# Exploring mutations in a nanobody against protocatechuate 3,4-dioxygenase

The target was the alpha subunit of protocatechuate 3,4-dioxygenase from Actinomycetota: MRPTPSQTVGPFFRFGLEWLESGQPRIAENSGIITIHGRVLDGEGQAVPDALVELYQEGSPSDSGSSFYRRLVDEDGRFEVDTLMPISVDADQAPHLDVNVFARGLMQRLVTRVYFEGQDANRVDPILNLVHESRRQSLVAKRTDRGFEFDIRLQGDRETVFFAW

The starting nanobody, numbered sequentially along its chain, was: QVQLQESGGGLVQAGGSLRLSCAASGTDFSLDSNGWYRQAPGKEREFVATIRSDGSTNYADSVKGRFTISRDNAKNTVYLQMNSLKPEDTAVYYCAVVGLRSPFKVYWGQGTQVTVSS

Predicted starting complex, target first:
Amino acid sequence: MRPTPSQTVGPFFRFGLEWLESGQPRIAENSGIITIHGRVLDGEGQAVPDALVELYQEGSPSDSGSSFYRRLVDEDGRFEVDTLMPISVDADQAPHLDVNVFARGLMQRLVTRVYFEGQDANRVDPILNLVHESRRQSLVAKRTDRGFEFDIRLQGDRETVFFAW
Amino acid sequence: QVQLQESGGGLVQAGGSLRLSCAASGTDFSLDSNGWYRQAPGKEREFVATIRSDGSTNYADSVKGRFTISRDNAKNTVYLQMNSLKPEDTAVYYCAVVGLRSPFKVYWGQGTQVTVSS
Repeated sequence: MRPTPSQTVGPFFRFGLEWLESGQPRIAENSGIITIHGRVLDGEGQAVPDALVELYQEGSPSDSGSSFYRRLVDEDGRFEVDTLMPISVDADQAPHLDVNVFARGLMQRLVTRVYFEGQDANRVDPILNLVHESRRQSLVAKRTDRGFEFDIRLQGDRETVFFAW
Repeated sequence: QVQLQESGGGLVQAGGSLRLSCAASGTDFSLDSNGWYRQAPGKEREFVATIRSDGSTNYADSVKGRFTISRDNAKNTVYLQMNSLKPEDTAVYYCAVVGLRSPFKVYWGQGTQVTVSS
């Protein structure tokens, strides 16, 4: 387990991320691959074009690699990831990815989770049950024709729920 | 290491009451949330009730009006008062706690059996 510094790295770090993103394979929709997409938005609903989104599966994979995705958003604040539907490392949590959000002007990373609409296990997930029921939908990606939509709102009355760490 | 110990289970006739306790022990540990879950034989675990750090509660529809969750912070203990028990409440009841200072770390108890006879 490596320590995670709170300081940003230089622009060459972002350059390497863009190469990794372009190298990821695309798999047919019936192979269990899902698309997660969304925008990073400020409190006025405007794009945050310098945002960096990390999505990862927490756990210790014994015979398969962990899933980790790092995405620079585009000029409209959009990001996109193709991945297998996550499985929980314990049977009592719903499928999810852990999410970090970085943006210019943030003092520290913001931490949240993305869950998936249509997963019965969401009802018993202990982390989702911490969130007041009126706010839980901010963590649940909405099923669409092309995958799952997960907008991340950094501020405002419809702010995505972020966890203290 | 944090440990959770459930107690208060047992055999009770339909219409009766039980009070479950979940005591946390180990290092000083501020509870963020506590929940009760249950699993009947051959069924998946289901949500029963939760109490959050601000004192707000949520209940499964099947137990609303019959069960009450509460917390005693001085004793580091969460309770589930179960009234008007029905045979379908028969299950192993598990306590779950999410650590206030370790987000996404969930602690589970070993469970306590509740059996409601008709």

All structures and changes in binding described here came from computation, not experiment.

## Tyrosine in place of Phe104

The binder's Phe104, in CDR3, rested against the target's Asp98, Val111, Arg113, Ile127 and Phe163. Tyrosine here was predicted to be damaging, so the starting design remained the template. The variant had no reliable pose; the added hydroxyl may have been hard to accommodate.

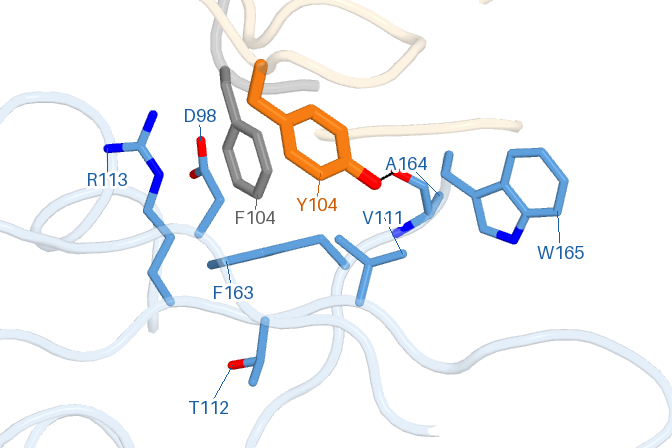
Tyrosine in place of Phe104 near the target's Val111, Arg113 and Phe163, with the old side chain gray, the new one orange and the target blue. The close-ups each come from a single predicted structure, whose polar contacts are dashed; the text counts only contacts that most of the models share.

## Arginine in place of Val106

Val106, also in CDR3, touched Pro126 and Ile127 on a target helix. Arginine was expected to hurt and was dropped. No convincing complex emerged, perhaps because a long, charged side chain suited this nonpolar patch poorly.

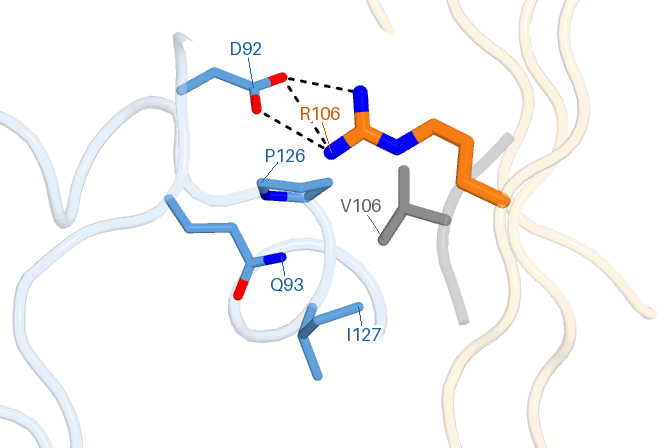
Arginine in place of Val106, by the target's Pro126 and Ile127.

## Histidine in place of Ser33

In CDR1, Ser33 lay against the target's Leu130. Histidine was superior by the score and joined the template. It touched the same leucine, plausibly covering more of it with its ring. The binder's Arg52 also no longer sat close to the target's Arg136, which may have eased repulsion between their positive charges.

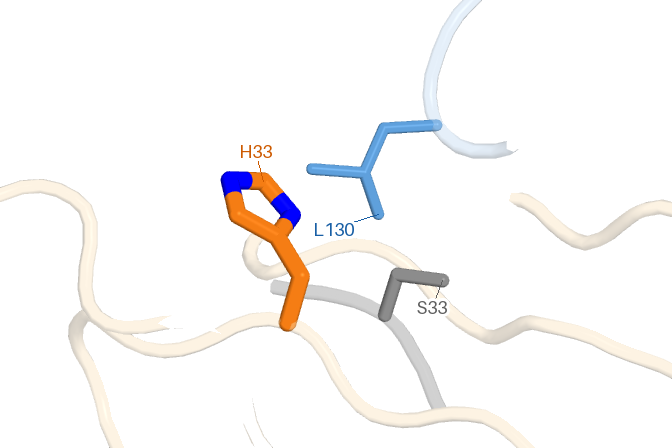
Histidine in place of Ser33, beside the target's Leu130.

## Tryptophan in place of Arg52

Arg52, in CDR2, leaned on the target's Leu130 and hydrogen-bonded to its backbone. The tryptophan variant was expected to be a much weaker binder and was discarded. Its pose was uncertain, but a rigid ring system probably could not stand in for arginine's flexible stem and polar tip.

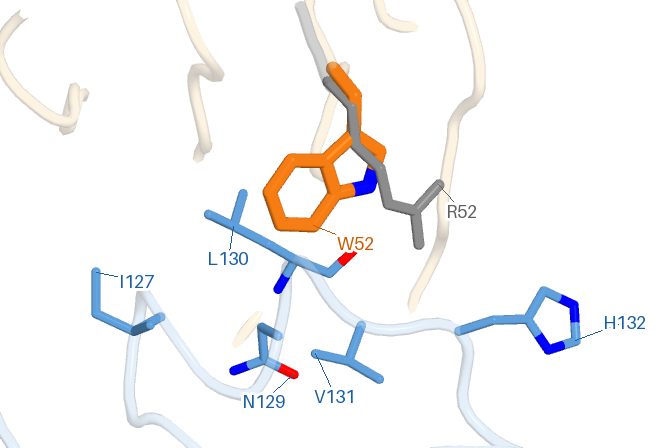
Tryptophan in place of Arg52, overlaid on the earlier pose near the target's Asn129 and Leu130.

## Proline in place of Asn58

The CDR2 residue Asn58 only grazed the target's Asn129, Val131, His132, Glu133 and Arg136. Proline was inferior by the score, so asparagine stayed. The new residue made no lasting contact, and the binder's Val98 lost the target's Pro126, although Phe104 gained a backbone hydrogen bond to the target's Arg113. Proline may have strained the chain while removing a useful polar group.

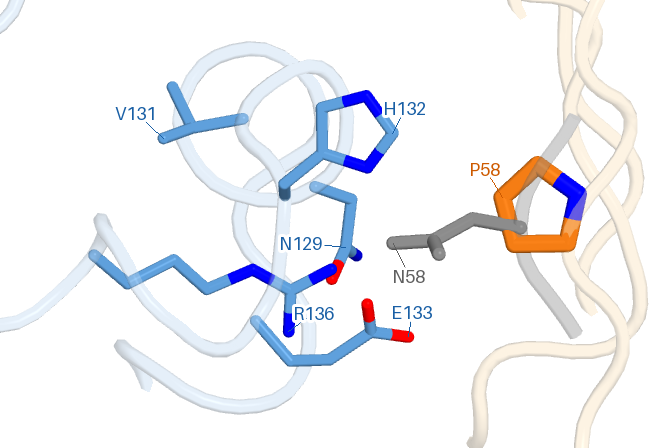
Proline in place of Asn58, near the target's Asn129, Val131 and His132.

## Proline in place of Ser102

Ser102, in CDR3, had no consistent partner on the target. Proline was predicted to be advantageous and was carried forward. It settled against the target's Val111 and Trp165, and the binder's Arg101 also reached Trp165, while Phe104 lost contact with the target's Arg113. The ring likely supplied nonpolar surface and may have stiffened the loop.

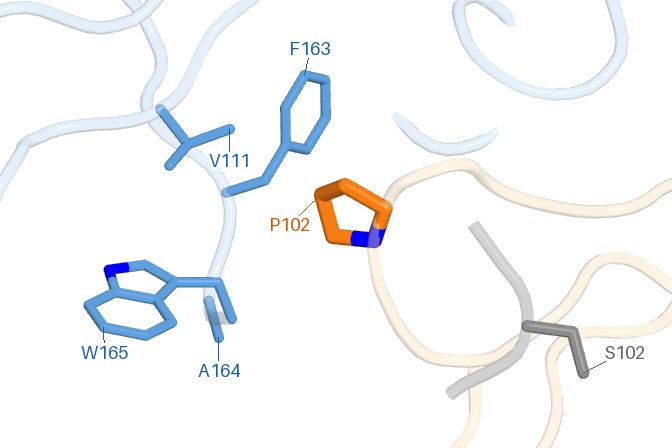
Proline in place of Ser102 by the target's Val111 and Trp165, with the old binder overlaid on the new pose.

## Leucine in place of Val106

In this template, Val106 touched only the target's Pro126. Leucine was expected to hurt badly and was rejected. It yielded no trustworthy pose. Since leucine is also hydrophobic, the likely problem was its extra length or different branching.

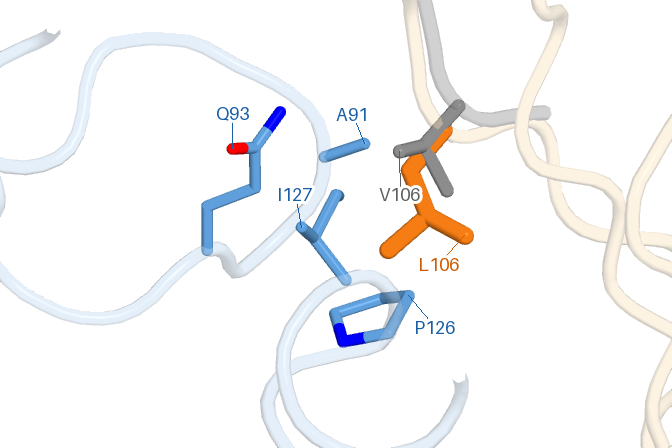
Leucine in place of Val106, overlaid on the earlier pose near the target's Pro126 and Ile127.

## Isoleucine in place of Val98

The binder's Val98, in CDR3, sat against the target's Ile127 and Leu130. With isoleucine, the design was expected to be a much stronger binder, and it became the template.

Ile98 touched Pro126 and Leu130. The binder's Thr50 now packed against the target's Asn129 and Leu130 and hydrogen-bonded to the Asn129 backbone, though Arg101 left the target's Trp165. One extra carbon, with valine's branching preserved, apparently seated the helix better against the nanobody.

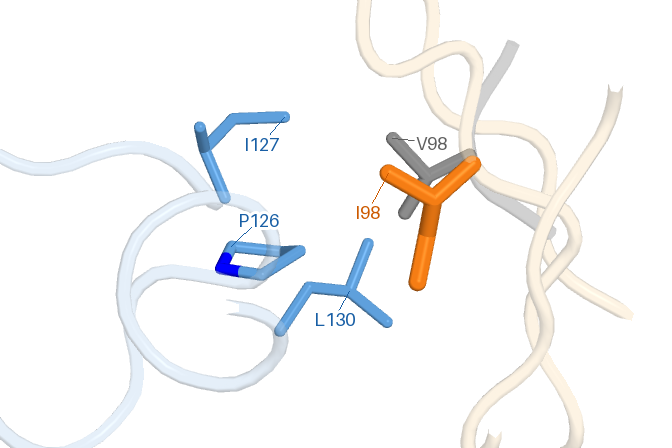
Isoleucine in place of Val98, among the target's Pro126, Ile127 and Leu130.

## Isoleucine in place of Val106

Val106 still rested on the target's Pro126. Isoleucine here was predicted to be damaging, and valine was retained. Ile106 kept that contact and added the target's Gln93, but the binder's Leu100 lost the target's Ile127, Leu130 and Phe163. Every replacement tried here was larger than valine, suggesting that there was little spare room.

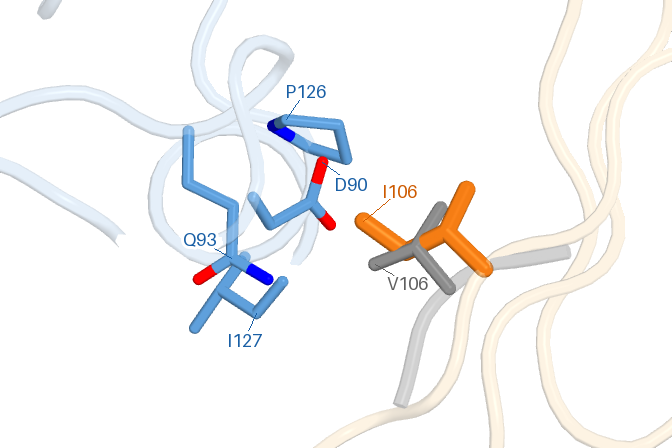
Isoleucine in place of Val106, near the target's Gln93 and Pro126.

## Methionine in place of His33

His33 lay against the target's Leu130. Methionine was far inferior by the score and was set aside. It hardly reached the leucine, and the pose shifted. The binder's Tyr37 traded the target's Val124 and Asn129 for Pro126, and Thr50 lost its hydrogen bond to Asn129. A flexible chain may have supported the helix less well than a compact ring.

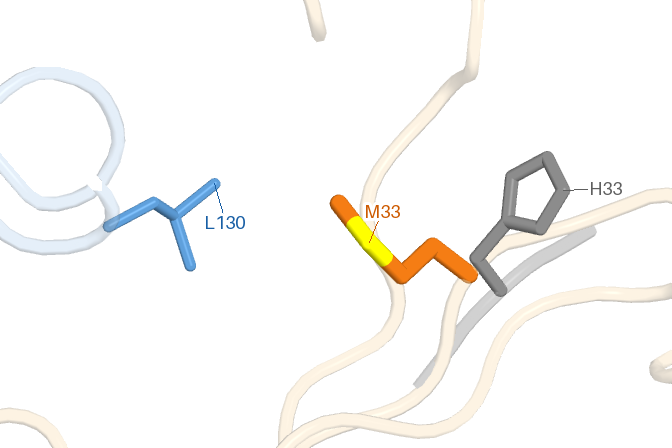
Methionine in place of His33 by the target's Leu130, with the old binder overlaid on the new pose.

## Tyrosine in place of Asn58

By this stage, the binder's Asn58 hydrogen-bonded to the backbone of the target's Asn129 and Val131. Tyrosine was predicted to be very damaging and was not kept. It packed against and hydrogen-bonded to the target's Glu133 and Arg136 instead, while the binder's Thr50 lost Asn129 and Leu130. Bonds to these flexible side chains probably could not make up for the close grip on the backbone.

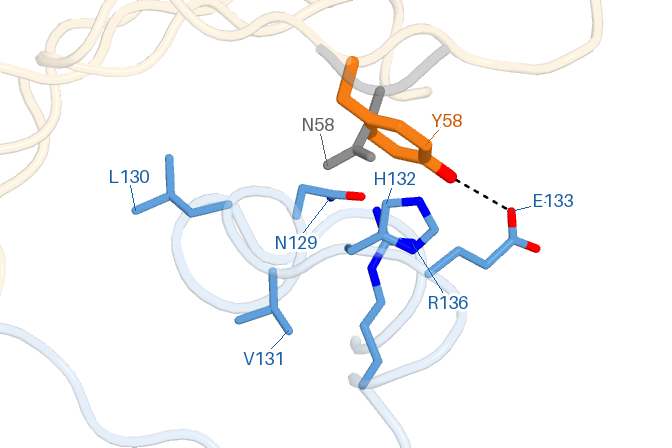
Tyrosine in place of Asn58, near the target's Asn129, Val131, Glu133 and Arg136.

## Glutamine in place of Pro103

Pro103, in CDR3, touched Glu58 in a target loop. Glutamine was expected to hurt, so proline stayed. Gln103 merely brushed that glutamate. The binder's Leu100 lost the target's Ile127 and Leu130, and Pro102 lost the target's Val111, hinting that Pro103 had held its neighbors in position.

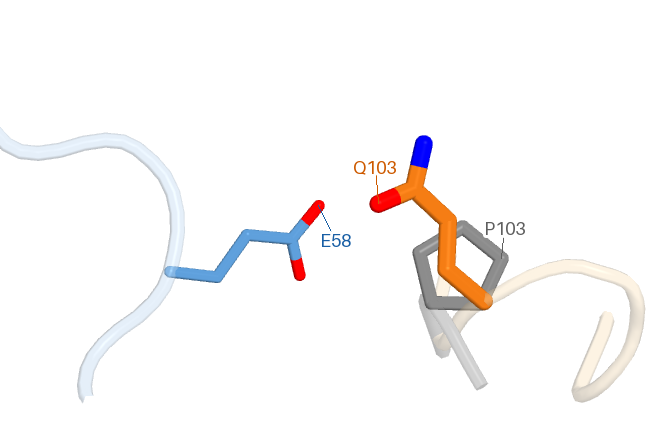
Glutamine in place of Pro103, beside the target's Glu58.

## Tyrosine in place of Arg52

Arg52 still packed against the target's Leu130 and hydrogen-bonded to its backbone. The tyrosine variant was expected to be a far weaker binder, leaving the template unchanged. Tyr52 reproduced both interactions, so its own contacts did not explain the result. However, the binder's Tyr37 and Thr50 lost their hydrogen bonds to the target's Asn129. As with tryptophan, a bulky ring may have disturbed the wider fit.

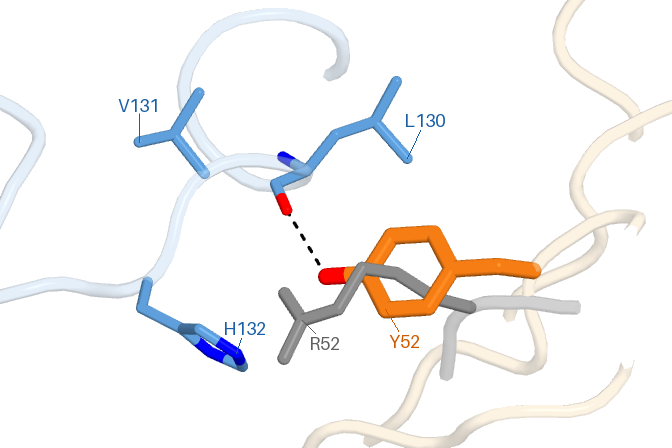
Tyrosine in place of Arg52, by the target's Leu130, Val131 and His132.

## Tryptophan in place of Phe104

Phe104 touched the target's Asp98, Val111, Arg113, Ile127 and Phe163, and its backbone hydrogen-bonded to the target's Gln93. Tryptophan was inferior by the score and was dropped. It lost Asp98 and the Gln93 bond, while the binder's Leu100 came away from Ile127, Leu130 and Phe163. The larger ring likely crowded a site that the two binder residues shared.

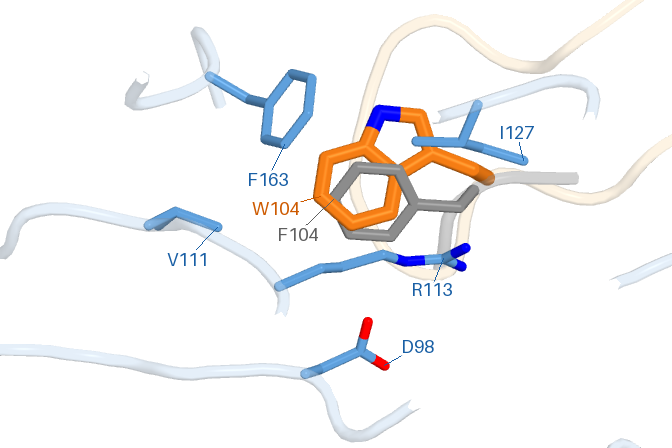
Tryptophan in place of Phe104, among the target's Val111, Arg113, Ile127 and Phe163.

## Leucine in place of Ile98

The binder's Ile98 packed against the target's Pro126 and Leu130. Leucine was predicted to be severely damaging, and isoleucine remained. No dependable pose was found. The two residues are isomers, so shape was the probable cause: valine and isoleucine branch next to the backbone, whereas leucine branches one carbon farther out.

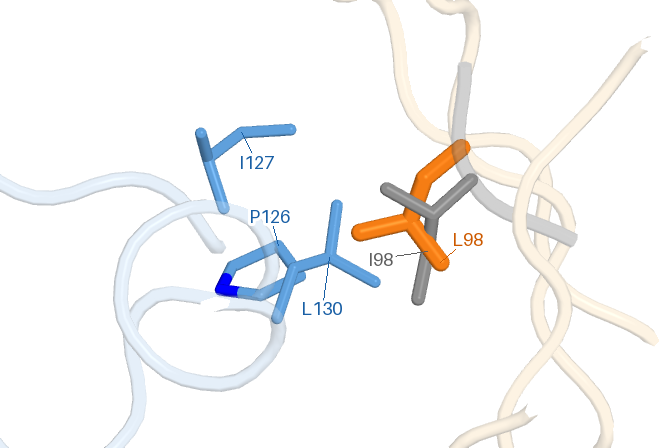
Leucine in place of Ile98, near the target's Pro126, Ile127 and Leu130.

## Leucine in place of Asn58

The binder's Asn58 held the target's backbone at Asn129 and Val131. Leucine was expected to hurt and was not adopted. It touched only the target's His132, and the binder's Thr50 lost hold of Asn129. Leucine roughly matches asparagine's shape but has no side-chain hydrogen bonding, which pointed to the amide as the important feature.

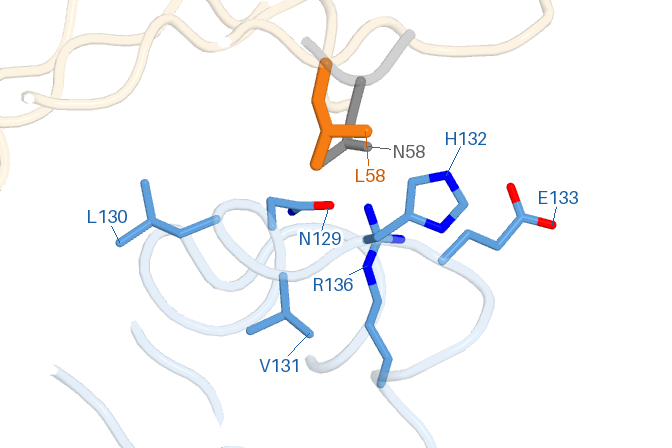
Leucine in place of Asn58, near the target's Asn129, Val131 and His132.

## Valine in place of Asn58

This variant also started from Asn58 and its bonds to the target's Asn129 and Val131. Valine proved far inferior by the score, so the template stood. It only skimmed the target, while the binder's Thr50 lost Asn129 and Tyr37 lost the target's Val124. A short nonpolar group presumably had little to offer these backbone atoms.

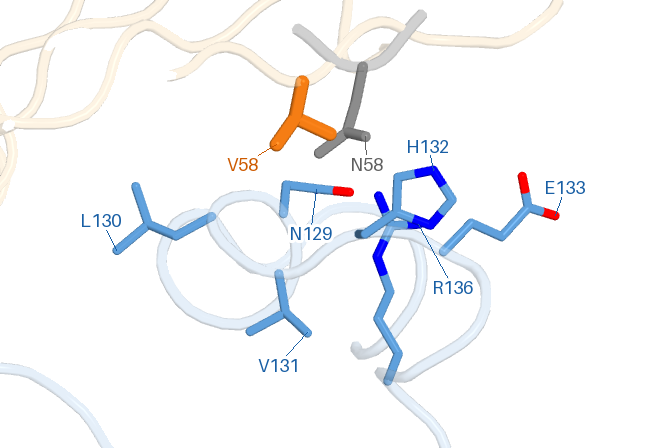
Valine in place of Asn58, near the target's Asn129, Leu130 and Val131.

## Tyrosine in place of Phe104, on the updated template

With His33, Ile98 and Pro102 in the template, Phe104 contacted the target's Gln93, Asp98, Val111, Arg113, Ile127 and Phe163. Tyrosine was expected to hurt considerably and was discarded. This time there was a pose to inspect: Tyr104 kept the backbone bond to Gln93 but lost Asp98 and Val111, and the binder's Pro102 lost Val111 too. The site seemed to have no room for more than phenylalanine's plain ring.

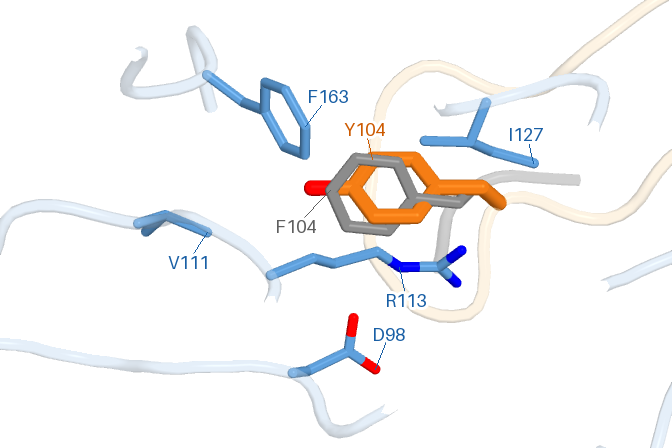
Tyrosine in place of Phe104, among the target's Asp98, Val111, Arg113 and Phe163.

## The resulting design

The best design carried histidine in place of Ser33, isoleucine in place of Val98 and proline in place of Ser102. It was predicted to be a much stronger binder than the start, with a confidently modelled interface.

Its sequence was: QVQLQESGGGLVQAGGSLRLSCAASGTDFSLDHNGWYRQAPGKEREFVATIRSDGSTNYADSVKGRFTISRDNAKNTVYLQMNSLKPEDTAVYYCAVIGLRPPFKVYWGQGTQVTVSS

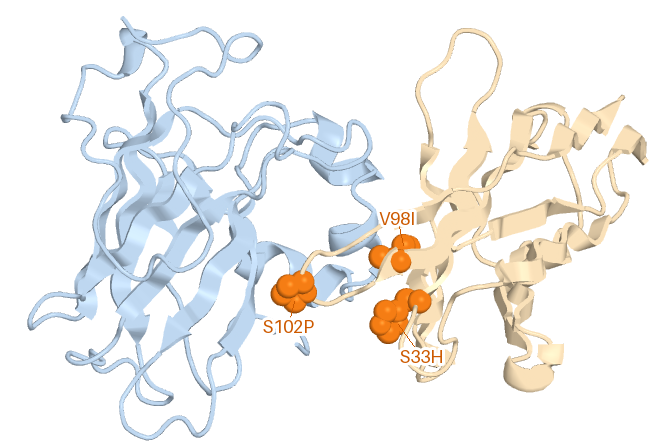
The final complex, with the target pale blue, the binder pale orange and the mutated side chains as orange spheres.

## What this target wants from a binder

The predictions favored closely fitted side chains around the target's helix at Pro126, Ile127 and Leu130: histidine at binder position 33, isoleucine at 98 and valine at 106. Beside the helix, they favored phenylalanine at 104, against the target's Val111, Arg113 and Phe163, and prolines at 102 and 103, which reached the target's Val111, Trp165 and Glu58.

The target's backbone from Asn129 to Val131 called for hydrogen-bonding partners, supplied by the binder's Thr50, Arg52 and Asn58. The binder's Leu100 added hydrophobic packing, its Tyr37 and Phe47 met the target's Asn129, and its Arg45 and Trp108 held the target's Asp92. Those residues and Thr50 were never varied, so their best identities remained untested.

The predictions argued against larger side chains at 104 and 106, leucine at 98, methionine at 33, glutamine at 103, aromatic rings at 52, and giving up the amide at 58. New contacts alone were a poor guide, because several variants gained them while loosening the packing and hydrogen bonds of their neighbors.